# Editing a nanobody against a bS18 acetyltransferase

The target is [ribosomal protein bS18]-alanine N-acetyltransferase from a Nitrosomonadales bacterium.

Target sequence: MGDIEKIASIEANCHISPWTKKNFLDSMSSENTFQVLKNDELIIGYYVASFAADECELLNITIKRDSQGKGFGKIALDHLINYCLKRETLNLFLEVRSSNKNAILLYENKGFNEVGIRPNYYKTSNGKEDAILMALSL

Starting nanobody, numbered sequentially along the chain: QVQLVESGGGLVQAGGSLRLSCAASGFTFEILLMAWYRQAPGKEREWVAAIRTSSGSTKYADSVKGRFTISRDNAKNTVYLQMNSLKPEDTAVYYCYVYSGGGYWGQGTQVTVSA

Computed backbone of the complex, before any changes:
């Protein structure tokens, strides 16, 4: 995995509680999909999703900070949704920081609905915040 | 240009029936999923039912299972929602949703179920 060092660097720049290099390496196991978004050989984003039976969970989706706001998050998410539809997946789940209003809006526009809350799940610079659990029924 | 044209909403007494339709046109990519969502006043939008265009597989929210039926006419790219045994809690704006290379929303049609 020649790109893992670059991915870990992007992850550290984009997230308060970034995945470790070990987390990314572990995600390459048999029931996951790990997809890298490139522009002219440059990594601009990635996602990791886990499949179990007819369910999918989006574990991590990240767009490099200087590539954000250009529609790449939508492209990556659509790639996963199309993959799930062709795979006969019944539900796609994700968790998102309650403060990440832009991502929540993106997910809602794609047909995701809130289905739960995990109180104080994510660390912040000054404490913790809730995770919003969302589901897309396919 | 993409168009989703919903129709069939209206006012009905509890226990009655309505049939919604949504005609989809102007898509350049294959339509993979057609669905209905609804939003009651002051509430978040919720998923109601979906149909896969390739297999014809259908799926329903628990709150409508056994009362609502989603179906489609492939030749016309039209999805229907037959709503039977309507209850006041089914009152909402009903939205057509189509997934075709991306997600697309209709403008909505009002369904009002009086006690």
């Amino acid at each position: 995995m020649g790109d893992i060092e670059k991915i870990a660097s992007i992850e550290a720049n984009c997230h308060i509680s970034p995945w470790t290099k070990k987390n990314f390496l572990d995600s390459m196991s048999s029931e996951n999909t790990f997809q890298v978004l490139k522009n002219d050989e440059l990594i601009i984003g990635y996602y990791v999703a886990s499949f179990a039976a007819d369910e999918c969970e989006l574990l991590n989706i990240t767009i490099k900070r200087d590539s954000q706001g250009k529609g790449f998050g939508k492209i990556a998410l659509d790639h996963l949704i199309n993959y799930c539809l062709k795979r006969e997946t019944l539900n796609l789940f994700l968790e998102v920081r309650s403060s990440n209003k832009n991502a929540i809006l993106l997910y809602e526009n794609k047909g995701f609905n809130e289905v739960g809350i995990r109180p104080n799940y994510y660390k912040t610079s000054n404490g913790k915040e809730d995770a919003i659990l969302m589901a897309l029924s396919l | 240009q993409v168009q989703l044209v919903e129709s069939g909403g209206g006012l009905v007494q509890a226990g009655g029936s309505l049939r919604l339709s949504c005609a989809a046109s102007g898509f350049t990519f294959e339509i993979l999923l057609m669905a209905w969502y609804r939003q009651a006043p002051g509430k978040e939008r919720e998923w109601v039912a979906a149909i896969r265009t390739s297999s014809g597989s259908t799926k329903y929210a628990d709150s409508v299972k056994g009362r609502f039926t989603i179906s489609r006419d492939n030749a016309k790219n039209t999805v229907y929602l037959q709503m039977n045994s309507l209850k006041p809690e089914d009152t909402a704006v009903y939205y057509c949703y189509v997934y075709s290379g991306g997600g697309y929303w209709g403008q909505g049609t009002q369904v009002t179920v009086s006690a």

All structures and changes in binding described here are computed, not measured.

## CDR2 and the neighboring loops

Mutant 1 carries R52N and Y99N, and its predicted interaction with the target suffers greatly. In the starting binder, Arg52 hydrogen-bonds to the backbone of target Leu85 and Thr89 and forms a salt bridge with target Glu88. Binder Tyr99 hydrogen-bonds to target Asp78 and rests against target Ile81, Asn82 and Leu85. Asparagine probably cannot match arginine's reach, but the mutant has no reliable pose to confirm this.

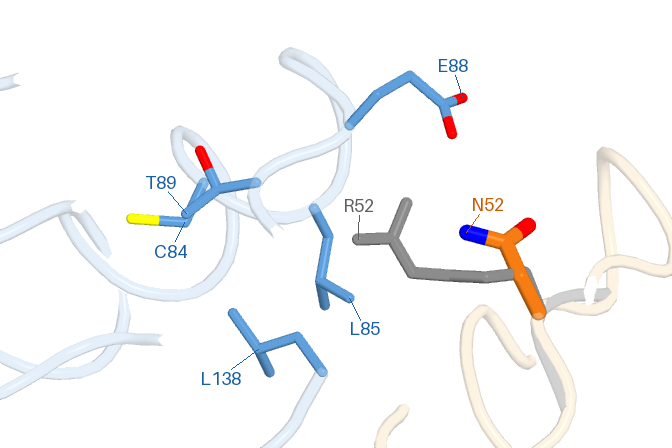
R52N overlaid on the starting pose near target Leu85, Glu88 and Thr89, with the old side chain gray, the new one orange and target residues blue. These views use one predicted model apiece and draw its polar contacts as dashes; the text counts only contacts that most of the models share.

Applied to the working design, still the starting sequence, R52G, Y97E and Y99F (mutant 2) strongly disfavor predicted binding. No dependable pose emerges. Glycine removes the Arg52 side chain, while glutamate replaces a tyrosine that lies against target Lys110 and bonds to its backbone. Either loss could matter.

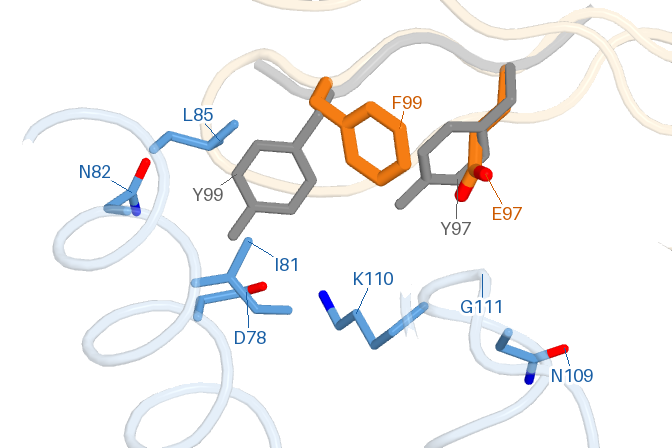
Y99F and Y97E overlaid on the starting pose near target Asp78, Leu85 and Lys110.

The F29D, S54D and G102D substitutions (mutant 3) sharply reduce predicted affinity. Binder Phe29 and Ser54 have no steady target contact, and Gly102 only grazes target Asp78 and Lys110. Repulsion between the new Asp102 and target Asp78 is plausible, though the mutant cannot be placed with confidence.

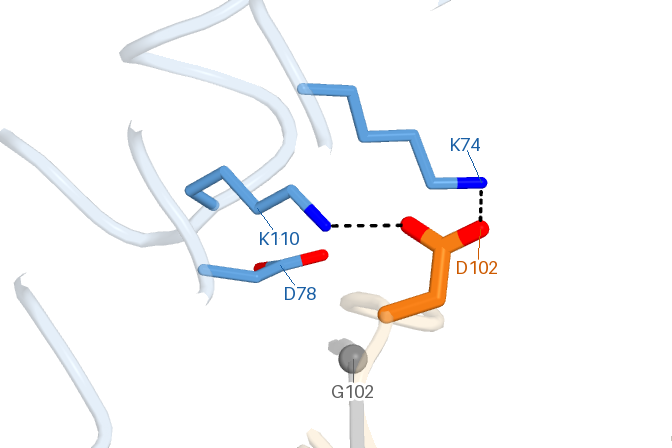
G102D beside target Lys74, Asp78 and Lys110.

With R52K and S54R (mutant 4), the modelled interaction suffers. Lysine keeps the charge at binder position 52 but lacks arginine's branched hydrogen-bond donors, so charge alone may be insufficient. The pose is uncertain, and S54R may share the blame.

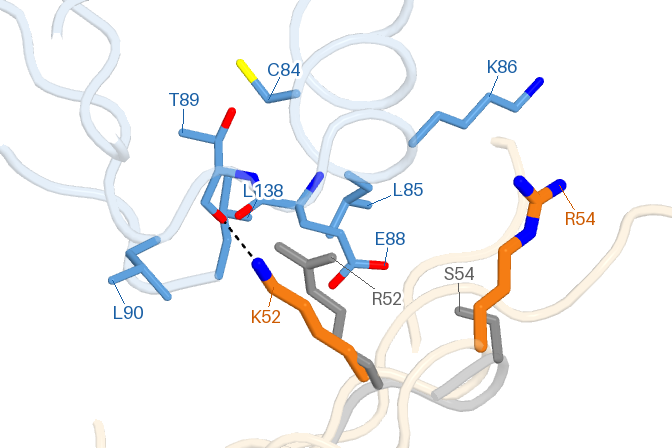
R52K and S54R with target Leu85, Glu88 and Thr89.

## CDR3 and the target helix around Asp78

Applied to the working design, F29D, Y99F and G102S (mutant 5) strongly favor predicted binding. Binder Phe99 gives up tyrosine's hydrogen bonds but sits against target Asp78, Ile81, Asn82 and Leu85. Where glycine hardly reached, binder Ser102 hydrogen-bonds to target Lys74, Asp78 and Lys110. A small hydroxyl that both donates and accepts seems well suited to these mixed charges.

Binder Asp29 makes no steady contact. Elsewhere, binder Leu32 gains contact with target Lys86, and framework Arg45 and Trp47 gain backbone hydrogen bonds to target Asn113. No edit can be credited alone, and all three enter the working design.

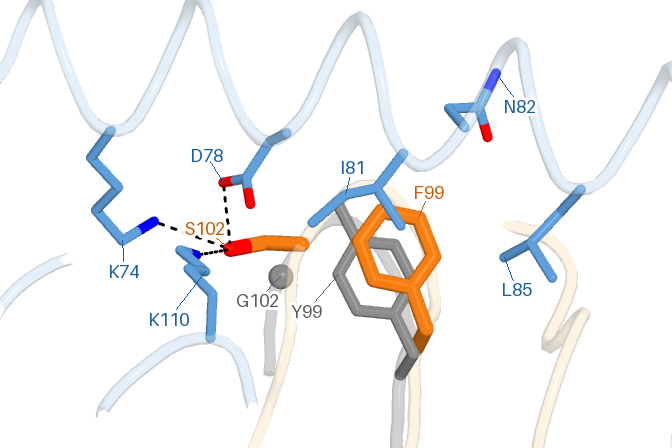
Y99F and G102S with target Lys74, Asp78, Ile81, Leu85 and Lys110.

The R52I, G101N and S102E substitutions (mutant 6) greatly reduce computed affinity, leaving no trustworthy pose. Isoleucine cannot make Arg52's bonds to the target backbone, and glutamate puts an acid where serine bonded to target Asp78. Asparagine also adds bulk where binder Gly101 skims target Asp78 and Asn82.

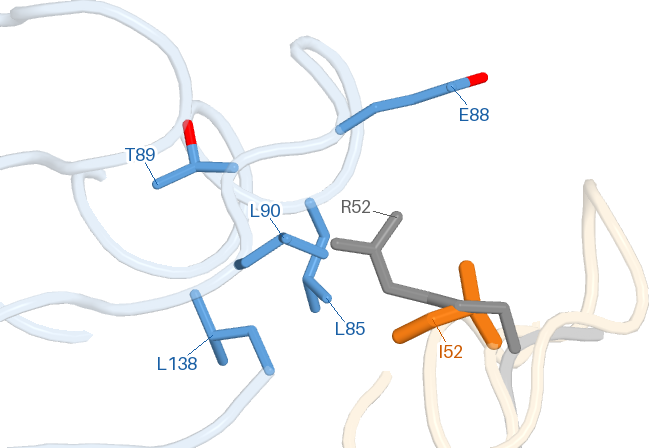
R52I overlaid on the working design's pose near target Leu85, Glu88 and Thr89.

Mutant 7 combines E30P, F99Q and G101L, and its predicted interaction suffers badly. Binder Glu30 has no steady contact to lose, but proline may distort CDR1. The other edits remove the Phe99 ring from the target helix and enlarge the flexible Gly101. Without a credible pose, the cause stays open.

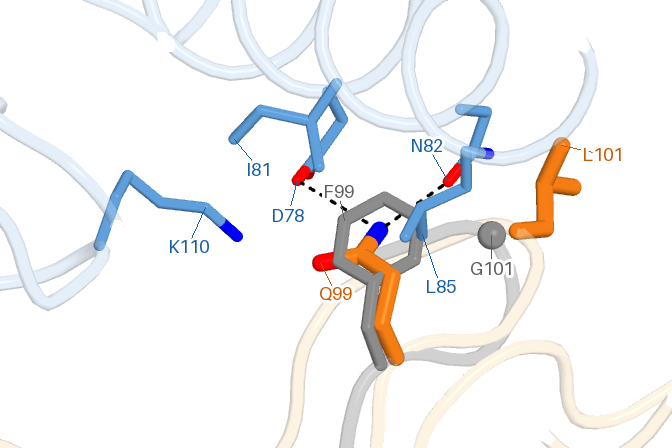
F99Q and G101L with target Asp78, Ile81, Asn82 and Leu85.

Applied to the working design, T53V, S54K and F99Q (mutant 8) are roughly neutral for predicted binding and are not kept. Binder positions 53 and 54 have no steady contact before or after. Gln99 retains packing against target Ile81 and Leu85 and adds hydrogen bonds to target Asp78 and Asn82.

Binder Leu32 and Gly101 also engage target Asn82, but binder Leu33 loses target Leu138, and binder Tyr97 loses target Lys110. These shifts may cancel. Since glutamine is tolerated here, E30P or G101L becomes the likelier problem in mutant 7.

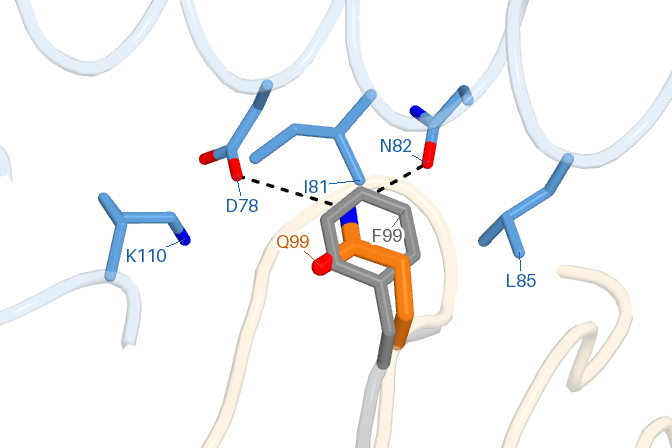
F99Q with target Asp78, Ile81, Asn82 and Leu85.

## Around target Leu85 and Leu138

The L33V, R52P and G103A substitutions (mutant 9) steeply reduce expected affinity, and the pose is unresolved. Valine shortens a side chain that touches target Leu85 and Leu138, while alanine enlarges a glycine near target Asp78 and Lys110. Proline cannot supply Arg52's hydrogen bonds and may also reshape CDR2.

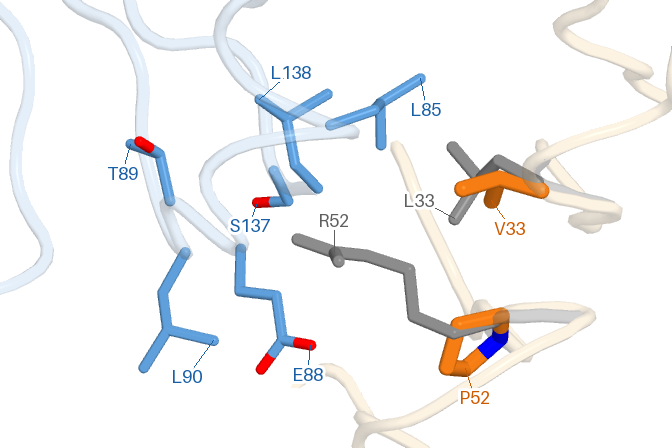
R52P and L33V overlaid on the working design's pose near target Leu85, Thr89 and Leu138.

With R52L and F99L (mutant 10), the computed interaction suffers heavily. Leucine preserves hydrophobic character at binder position 99, but at 52 its side chain cannot bond to the backbone of target Leu85 and Thr89. That makes R52L the stronger suspect, although there is no firm pose to inspect.

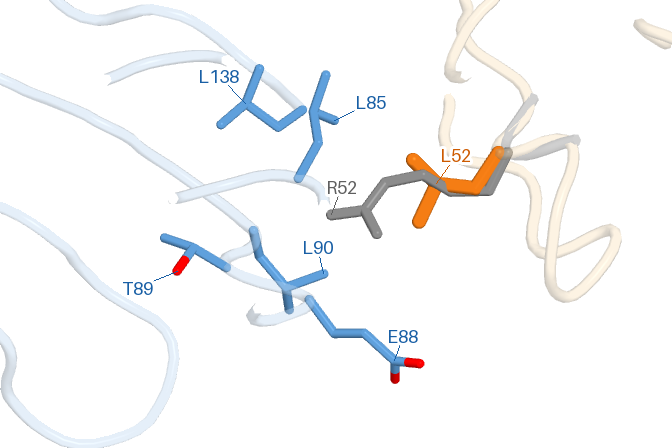
R52L overlaid on the working design's pose near target Leu85, Glu88 and Thr89.

Applied to the working design, L33R and G101A (mutant 11) leave predicted binding about the same, and neither is kept. Binder Arg33 preserves leucine's contacts with target Leu85 and Leu138, probably through its aliphatic stem, and adds a hydrogen bond to the backbone of target Ser137. Binder Ala101 only brushes target Asp78, and binder Leu32 loses target Lys86.

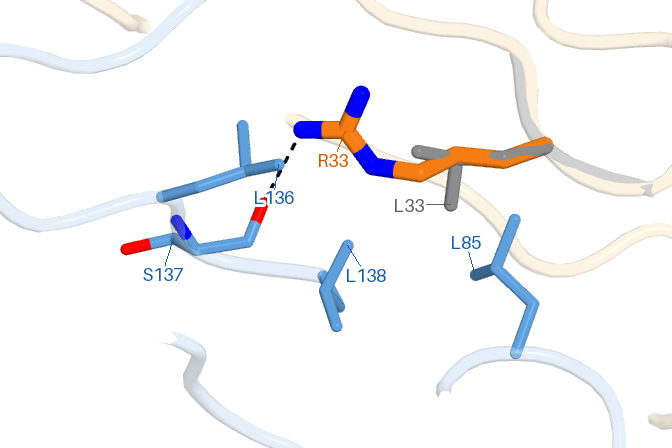
L33R with target Leu85, Ser137 and Leu138.

## CDR3 between target Asn82 and Lys110

The Y97I and S102D substitutions (mutant 12) greatly reduce predicted affinity and give no convincing pose. Isoleucine lacks the ring and hydroxyl that binder Tyr97 presents to target Lys110, and aspartate may repel target Asp78. Every mutant with an acid at 102 has fared much worse, though always alongside other edits.

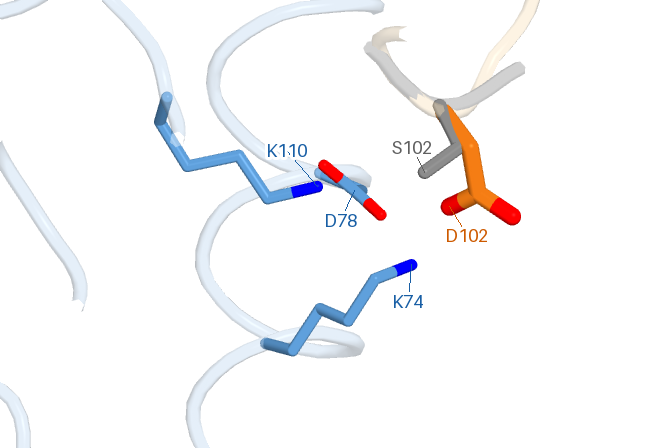
S102D overlaid on the working design's pose near target Lys74, Asp78 and Lys110.

Mutant 13 carries K59V, Y97Q and G103R, and its modelled interaction suffers severely. Valine cannot reproduce binder Lys59's hydrogen bonds to target Asn91 and the backbone of target Leu90. The Tyr97 ring is gone too, and arginine may crowd or repel target Lys110. The pose is too uncertain to separate these effects.

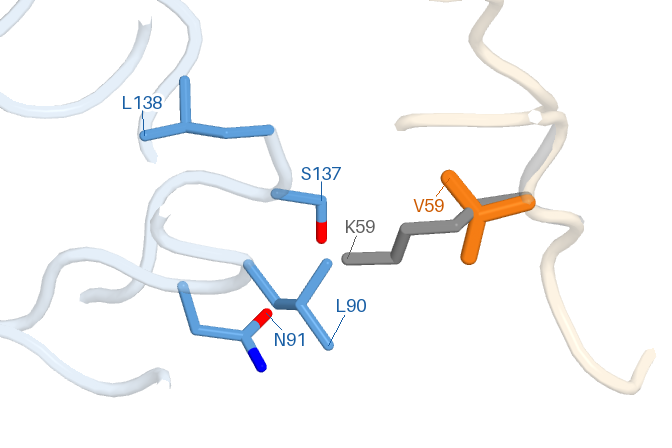
K59V overlaid on the working design's pose near target Leu90 and Asn91.

Applied to the working design, F99V and G103S (mutant 14) favor predicted binding, and both are kept. Binder Val99 gives up the ring's contacts with target Asp78 and Asn82 but keeps the hydrophobic ones with Ile81 and Leu85. Binder Ser103 settles against target Lys110, which glycine scarcely reached.

Target Asn82 now meets binder Leu32 and hydrogen-bonds to the backbone of binder Gly101, while binder Tyr97 gains contact with target Gly111. A smaller residue at 99 may let its neighbors approach, but the two edits are not separated here.

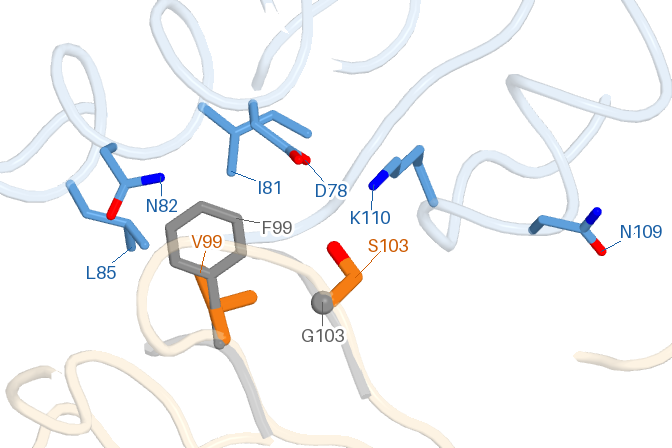
F99V and G103S with target Ile81, Asn82, Leu85 and Lys110.

The G101F and S103G substitutions (mutant 15) sharply reduce computed affinity. Binder Phe101 keeps the backbone bond to target Asn82, but its ring gains no contact. Binder Gly103 again only grazes target Asp78 and Lys110. Binder Leu32 loses target Asn82 and binder Tyr97 loses target Gly111, although binder Ser102 regains a bond to target Lys74. Bulk at 101, lost packing at 103, or both may be responsible.

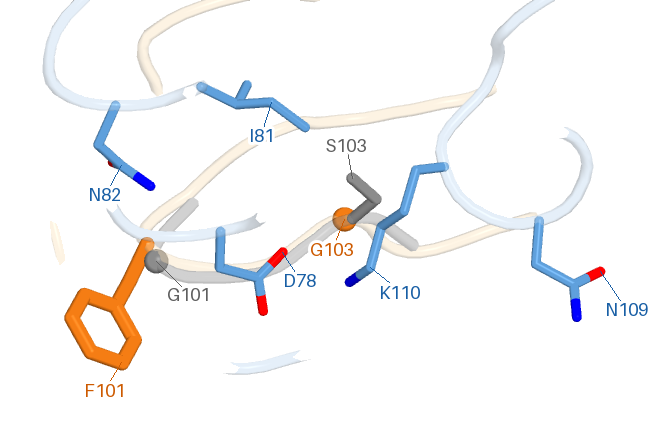
S103G and G101F with target Asp78, Asn82 and Lys110.

## The whole interface

The best design is mutant 14, which differs from the start by F29D, Y99V, G102S and G103S. Its predicted binding is far better than the starting nanobody's, and its modelled interface is moderately confident.

Final sequence: QVQLVESGGGLVQAGGSLRLSCAASGFTDEILLMAWYRQAPGKEREWVAAIRTSSGSTKYADSVKGRFTISRDNAKNTVYLQMNSLKPEDTAVYYCYVVSGSSYWGQGTQVTVSA

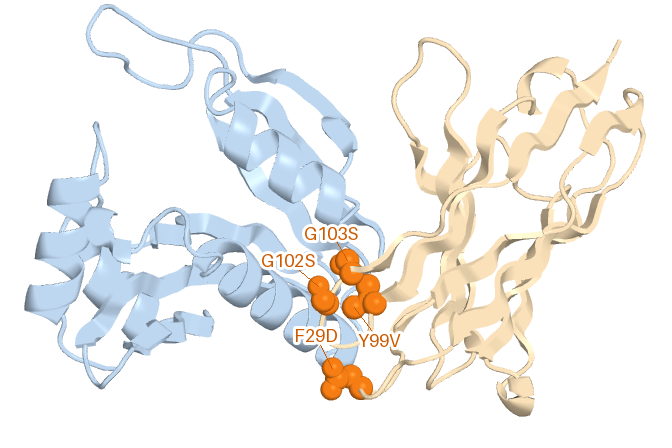
The final complex, with the target pale blue, the binder pale orange and side chains that differ from the start as orange spheres.

The predictions favor keeping binder Arg52, Lys59 and Tyr97, whose long side chains hydrogen-bond to the target backbone. Every mutant replacing one of them fares worse, although none is replaced alone. Binder Leu32 and framework Tyr37, Arg45, Trp47 and Trp105 also carry the interface but are untested.

At binder position 99, the models favor a side chain that covers target Ile81 and Leu85, and it need not be aromatic. Position 33 appears to accept leucine or arginine against target Leu85 and Leu138. Near target Asp78, Asn82 and Lys110, the favored binder residues are small: glycine at 101 and serine at 102 and 103. With the caveat that edits come in groups, the predictions argue against acids at 102, residues larger than alanine at 101, arginine at 103, and proline at 30 or 52.